# Substitutions in a minibinder against a DUF3489 protein

The target is a DUF3489 domain-containing protein from Agarilytica rhodophyticola.

Target sequence: MIKLTNTQTTILSNAAQRETGSIYPLPNTINKGIESRVISSLIKKQFIDEKNGDYTINANGFKAIGLAPREKSKTSKNDIILQLVSAKEGATLEALCEATSWQKHSVRGAISTLKTKGHKIVSSKDKDGSRTYTLKKDPTPSISSGH

Starting binder sequence: SMSPEERREAELQRIWLMFQRRYIREIAREYGLSEAQVFNDKYYLEQAFARVEAMMAEEVRRRQ

Predicted complex (target, then binder):
């Protein structure tokens, strides 16, 4: 049986319940002064994976708390938006609101943020005043035909 | 020349982005990260969005 501290068990159990598998937010009992030591211990024991500054529970972590490893859970709201606008026809603002359960201003704000992060999201206005959003893929590096 | 409804939605979008900046700053302080690190990380940015959504629900109700 793998031995865990109470703190490690709490962190892994909370991560296991999250759709993302993320260890964040950490329990309120962990302050910034001890955070790095706790994270390093979980990495050293191979209970979490690090990628791009994110830490997520892995199969060993699930096993350590007595759970079977799980498939990835639901996609985030930002991923829902990106999936819908990447379709060949794109997505209307109304479709994005329905899929996210967000109001128009929230979807528009999120799209603005995604554009700032570098996603090439463009829009066109239909005759009802509604907007359809489309994601443009990055050009391939092999060919340029622009002037 | 936006309609009155378009102006209201643009104002709410501006408020949404203002709250996003505030919560990005708060999350950066809580985790000892820069605001840029929070903004560019999927997990931390999603936390900011969740806080903004809770605040915007209250803000929209107050404006009715």

All structures and binding outcomes here come from computation rather than measurement.

## 1. Q47L+V60I

In binder helix 3, Gln47 has no lasting target contact, and Val60 grazes target Gln103 and His105. Predicted binding is stronger, and this design becomes the baseline. The binder repositions, but Leu47 and Ile60 touch no more than their predecessors, leaving the gain unexplained.

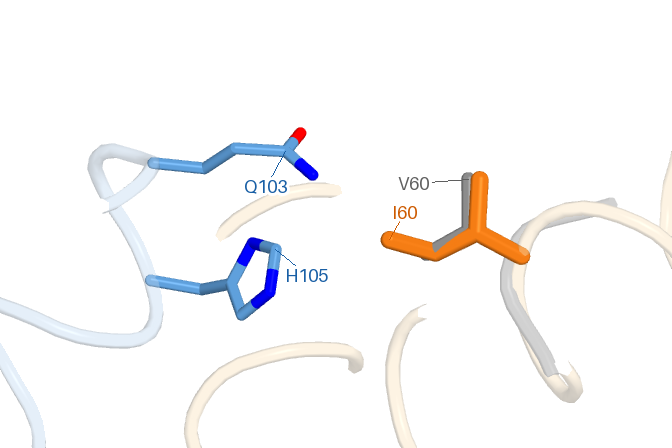
V60I near target Gln103 and His105, with the old side chain gray, the new one orange and target residues blue. Here and below, any dashes link polar atoms that lie close in one sampled model; some don't hold up in repeat predictions, and the text doesn't count them.

## 2. E53Q

Binder Glu53, in helix 3, rests against target Trp102 and hydrogen-bonds to Ser106. The substitution is computed to be strongly unfavorable, so the baseline stays. No reliable binding arrangement emerges. Glutamine is nearly the same size, which suggests that the carboxylate itself matters.

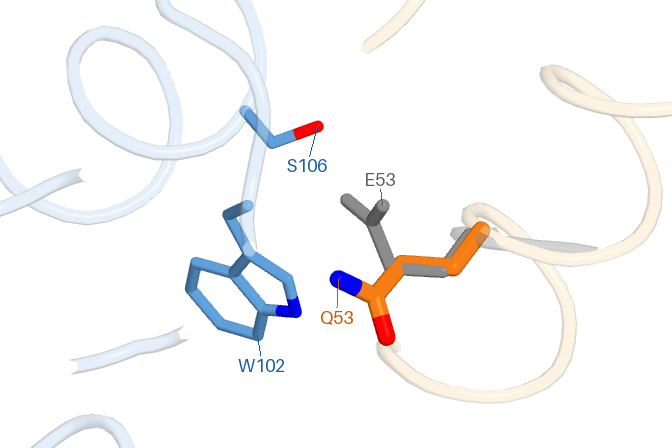
E53Q overlaid near target Trp102 and Ser106.

## 3. L12S+Y31T

In binder helix 1, Leu12 lies against target His105, while Tyr31 makes no consistent contact. Predicted binding is much weaker, and both substitutions are dropped. The binder cannot be placed with confidence. Losing leucine's nonpolar surface is a plausible cause, but Y31T may contribute.

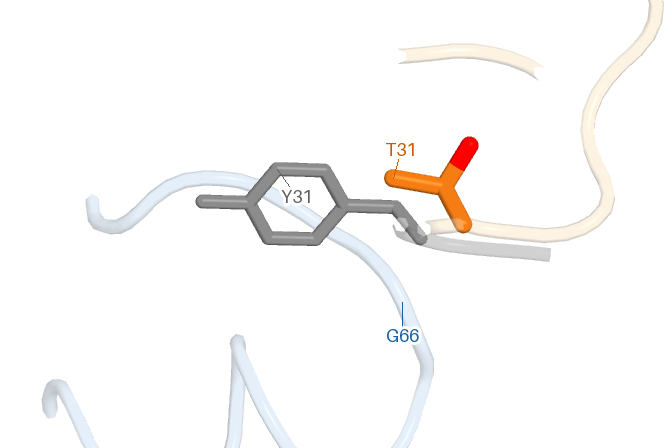
Y31T overlaid near target Gly66.

## 4. F39Y

Binder Phe39, in helix 2, covers target Thr113, Thr116 and Lys117, with a backbone hydrogen bond to the lysine. Adding a hydroxyl is computed to be unfavorable, and the baseline stands. Tyr39 keeps these contacts except Thr116. Elsewhere, binder Lys42 settles against target Asp79, and binder Gln13 leaves target Arg108. The longer, more polar side chain may fit this patch less well.

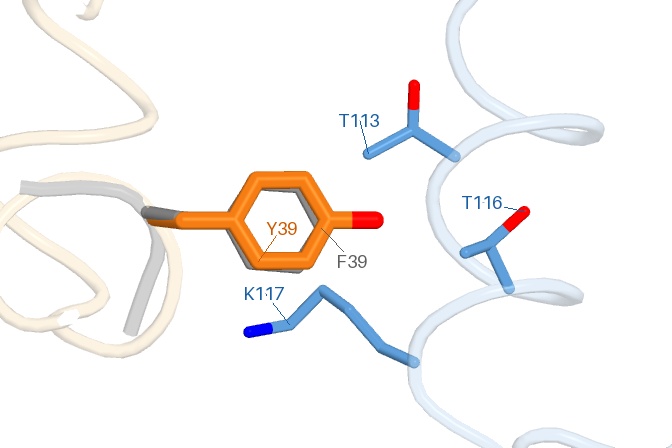
F39Y beside target Thr113, Thr116 and Lys117.

## 5. W16E+E46T

Binder Trp16, in helix 1, spans target Ser106, Gly109 and Ala110 and hydrogen-bonds to the serine. Binder Glu46, in helix 3, touches target Ser76 and hydrogen-bonds to Asn78 and the Lys77 backbone. Predicted binding is far weaker, so neither substitution is kept. No dependable complex results. Small target residues probably leave room for a broad ring that glutamate cannot replace, although either change could be responsible.

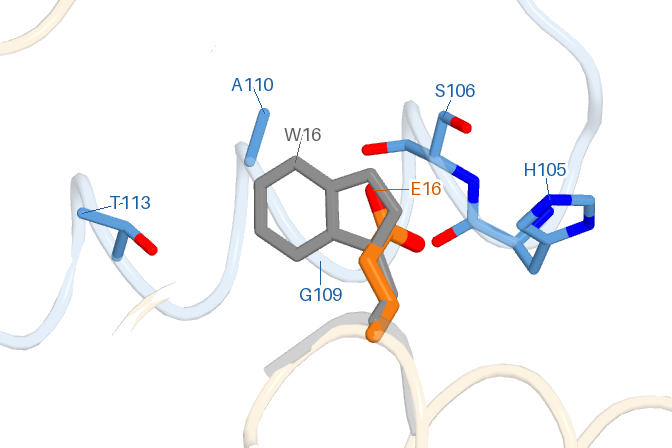
W16E overlaid near target Ser106, Gly109 and Ala110.

## 6. Q13E+F39M

Binder Gln13, in helix 1, leans on target Arg108, and binder Phe39 covers target Thr113, Thr116 and Lys117. The pair is computed to be favorable and enters the baseline. Both new side chains keep that packing as the binder moves, but hydrogen bonds from binder position 39 to target Lys117 and binder Gln20 to target Thr113 disappear. Glutamate may complement the arginine's charge, and flexible methionine may adapt to its patch; their effects are not separated.

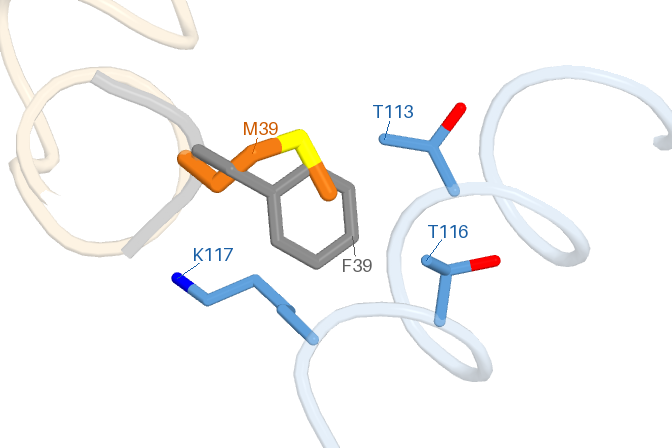
F39M beside target Thr113, Thr116 and Lys117.

## 7. E53I

Binder Glu53 touches target Trp102 and hydrogen-bonds to Ser106. With isoleucine, predicted binding is much weaker, and the baseline holds. Ile53 still meets the tryptophan, but its side chain cannot hydrogen-bond. In the shifted complex, binder Gln20 regains target Thr113, while binder Trp16 loses target Ala110. Packing alone appears insufficient at position 53.

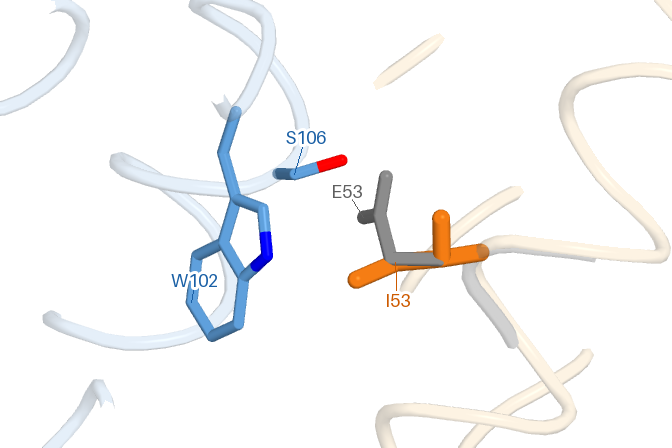
E53I beside target Trp102 and Ser106.

## 8. W16S+M39S

Binder Trp16 lies across target Ser106, Gly109 and Ala110, and binder Met39 across target Thr113, Thr116 and Lys117. Shrinking both to serine is computed to be highly unfavorable, and the design is discarded. Its placement is uncertain, probably because so much packing surface is removed at once.

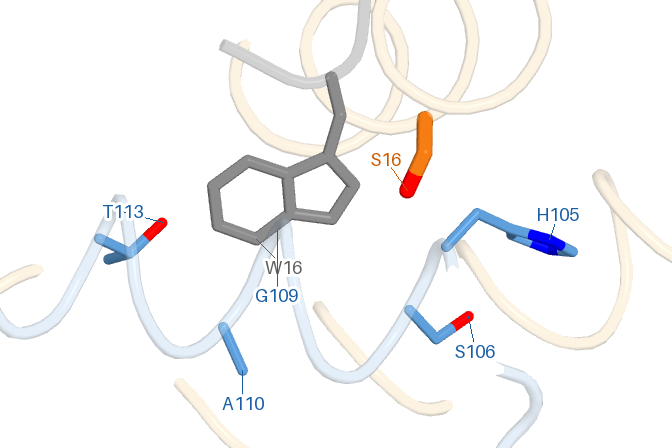
W16S near target Ser106, Gly109 and Ala110.

## 9. F49Y

Binder Phe49, in helix 3, sits among target Asn78, Trp102, Ala110 and Thr113. Predicted binding is much stronger, making this design the baseline. Tyr49 gives up Thr113, keeps the other contacts and adds a hydrogen bond to Asn78. The binder also shifts, and its Asn40 hydrogen-bonds to target Lys117. The hydroxyl likely helps because it finds a polar partner while the ring stays packed, whereas at position 39 it made no new bond.

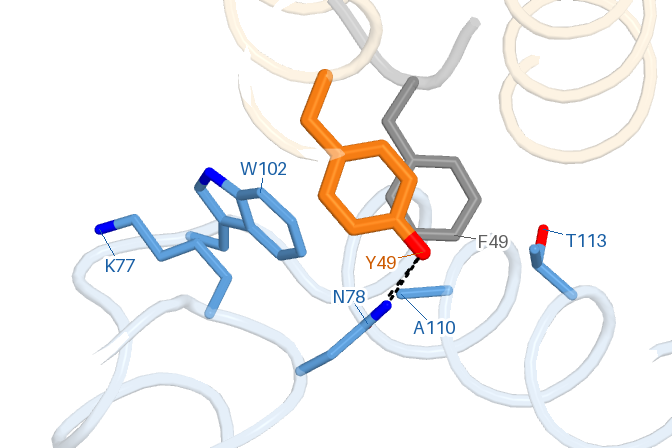
F49Y among target Asn78, Trp102, Ala110 and Thr113.

## 10. E13Q+M56S

Binder Glu13 now contacts target His105 and Arg108, while binder Met56, in helix 3, only brushes His105. The combination is computed to be strongly unfavorable and is set aside. No trustworthy arrangement is found. Removing a negative charge near the arginine may hurt, but so may losing the methionine.

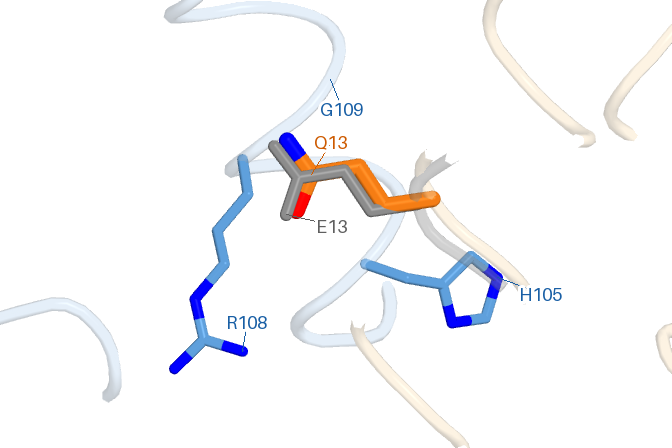
E13Q overlaid near target His105, Arg108 and Gly109.

## 11. Q20V+L45E

Binder Gln20, in helix 1, hydrogen-bonds to target Thr113, and binder Leu45, in helix 3, rests on target Lys117. Predicted binding is essentially unchanged, so the baseline is retained. Val20 has no lasting contact, while Glu45 forms a salt bridge with Lys117 and a hydrogen bond to target Asn78. Among other rearrangements, binder Trp16 reaches target Trp102 and His105, and binder Asn40 and Tyr43 release target Lys117 and Arg70, respectively. Gains and losses may cancel.

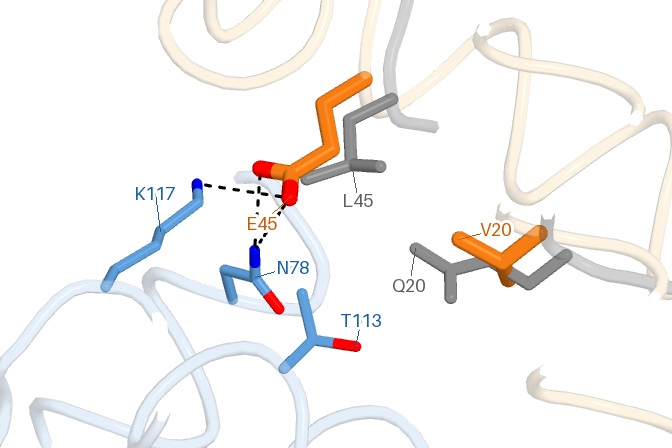
Q20V+L45E with target Asn78, Thr113 and Lys117.

## 12. E53A

This substitution truncates binder Glu53, the partner of target Trp102 and Ser106. Predicted binding is far weaker, and glutamate stays. Ala53 holds neither contact. Binder Asn40, Tyr43 and Leu45 also lose contacts, although binder Glu6 gains a salt bridge with target Lys125. The position seems to need both reach and a charged tip.

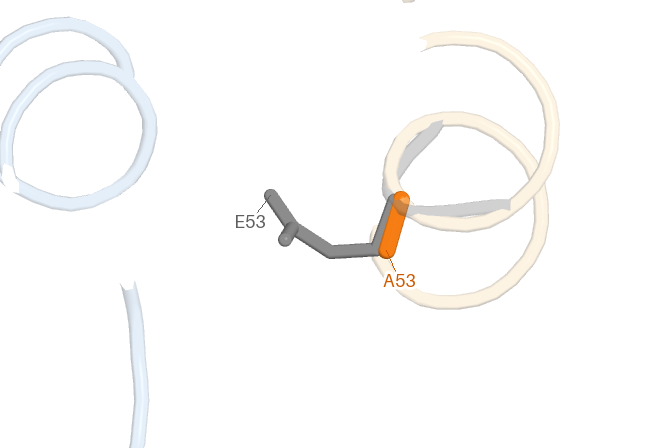
Close-up of E53A on the binder.

## 13. L17S

Binder Leu17, in helix 1, fits against target Gly109 and Ser112. Serine is computed to be very unfavorable and is not adopted. Ser17 merely skims Gly109, and binder Glu9, Asn40 and Lys42 lose contacts while Glu6 and Met56 gain them. Glycine offers no side chain, so the binder probably has to supply the bulk here.

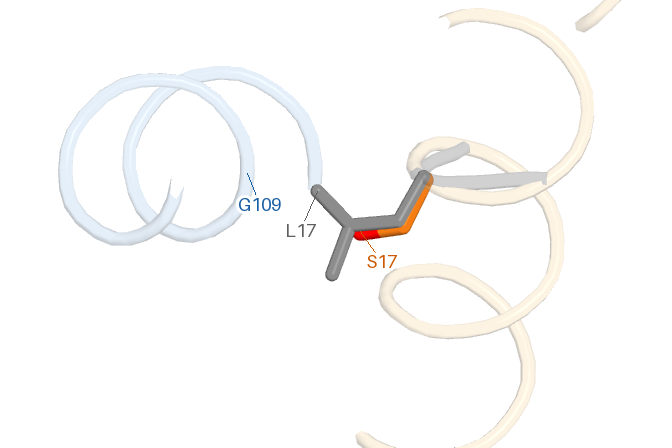
L17S beside target Gly109.

## 14. L45Y+M56P

Binder Leu45 lies along target Lys117, and binder Met56 grazes target His105. The design has much weaker predicted binding, leaving the baseline in place. Its docking is unresolved. Proline lacks a backbone amide hydrogen and may disrupt helix 3, while tyrosine could crowd the interface.

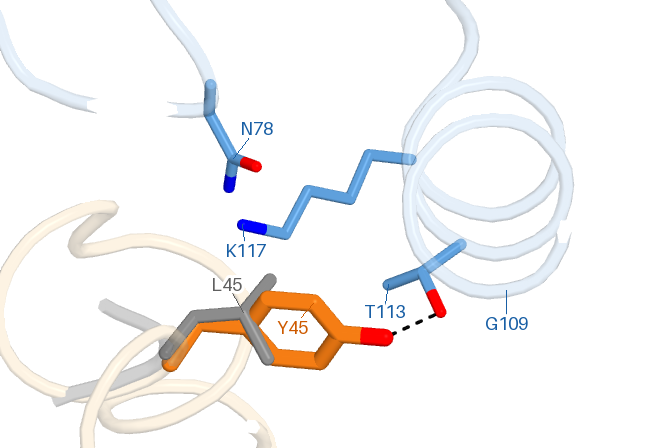
L45Y near target Asn78, Thr113 and Lys117.

## 15. L45K+E53D

Binder Leu45 contacts target Lys117, and binder Glu53 engages target Trp102 and Ser106. Together, the substitutions are computed to be highly unfavorable, and neither carries forward. No convincing complex emerges. Aspartate keeps the charge but may fall short of the serine, and Lys45 may repel the target lysine.

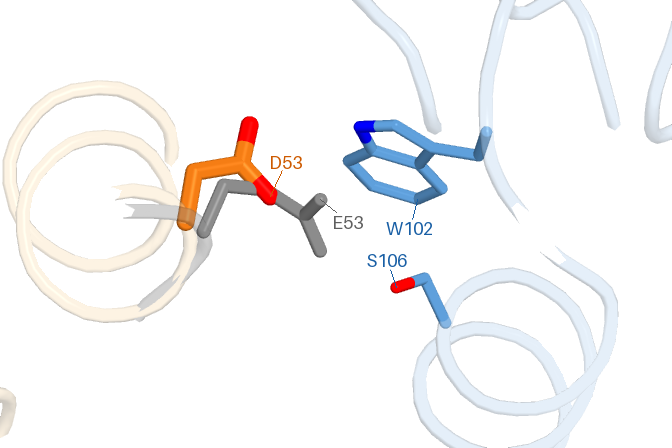
E53D overlaid near target Trp102 and Ser106.

## 16. L12T

Binder Leu12 sits against target His105. Threonine makes predicted binding much weaker, so leucine remains. Thr12 still touches the histidine, as binder Trp16 and Met56 now do. However, binder Glu9 and Asn40 lose their hydrogen bonds, and Trp16 leaves target Ala110. Smaller, more polar and less suited to helices, threonine may seat helix 1 poorly, as serine may in design 3.

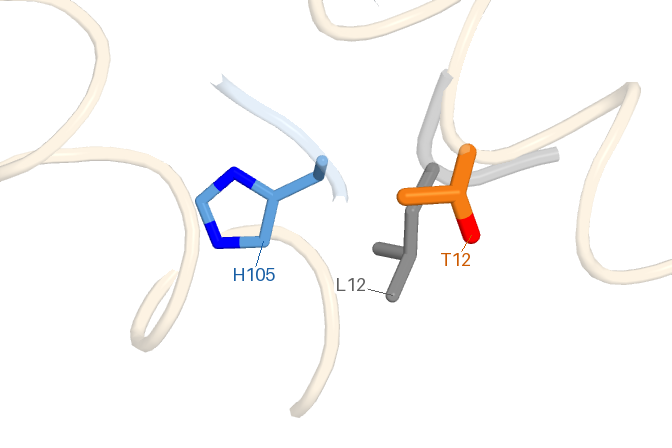
L12T beside target His105.

## 17. E13D+D41L

Binder Glu13 meets target His105 and Arg108, whereas Asp41, in a binder loop, has no regular target partner. The pair is computed to be strongly unfavorable and is dropped. The binder's position is too uncertain to read contacts. Either the shorter acid or a hydrophobic residue in the loop could be the cause.

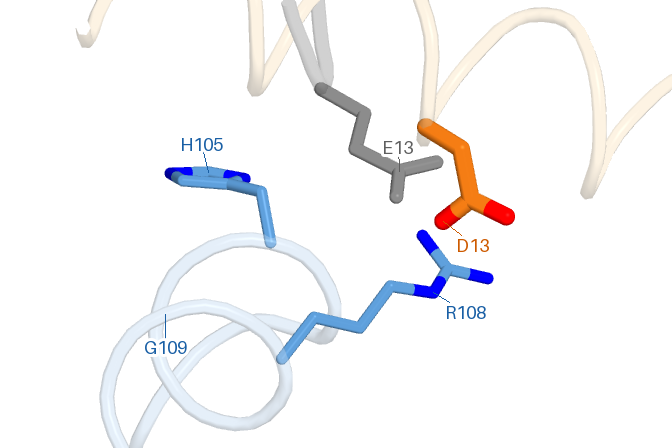
E13D near target His105, Arg108 and Gly109.

## 18. E13D+Y31K

Binder Glu13 lies against target His105 and Arg108, and binder Tyr31 has no persistent contact. Predicted binding is far weaker, and the baseline is unchanged. Asp13 forms a salt bridge with Arg108 but leaves His105. As the binder shifts, its Glu9 and Leu12 also lose that histidine, though Met56 gains it. The shorter acid may pull helix 1 out of position, which would fit design 17, but E13D is never tested alone.

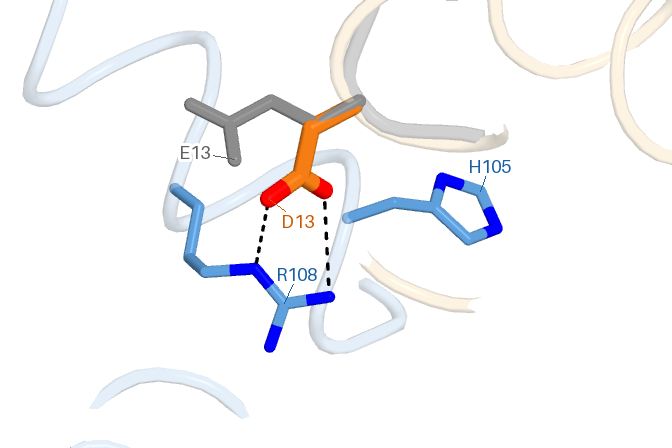
E13D beside target His105 and Arg108.

## What this target wants from a binder

Design 9 is the best overall, carrying Q13E+F39M+Q47L+F49Y+V60I. Its predicted binding is much stronger than that of the starting binder, and its interface is modelled with confidence.

Final binder sequence: SMSPEERREAELERIWLMFQRRYIREIAREYGLSEAQVMNDKYYLELAYARVEAMMAEEIRRRQ

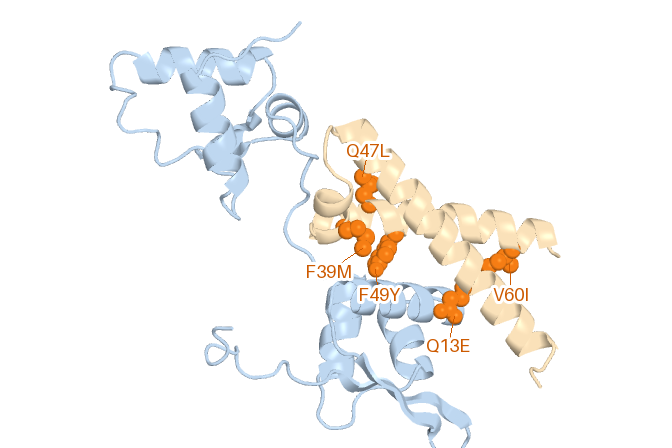
The final complex, with the target pale blue, the binder pale orange and side chains that differ from the start as orange spheres.

On binder helix 3, the predictions favor tyrosine at 49, packed against target Trp102 and Ala110 and hydrogen-bonded to Asn78. They also favor glutamate at 53, reaching target Trp102 and Ser106; glutamine, isoleucine and alanine each fare far worse.

On binder helix 1, they favor leucines at 12 and 17, against target His105 and Gly109 respectively. Paired substitutions suggest, less directly, tryptophan at 16 over target Ser106, Gly109 and Ala110, glutamate at 13 beside target Arg108, and methionine at 39 in helix 2 against target Lys117. Binder positions 20 and 45 tolerate Q20V+L45E without predicted benefit.

The predictions argue against small polar residues in place of those two helix 1 leucines, a neutral residue at 53 and tyrosine at 39. More tentatively, they discourage shortening the acids at 13 and 53 or putting proline in helix 3.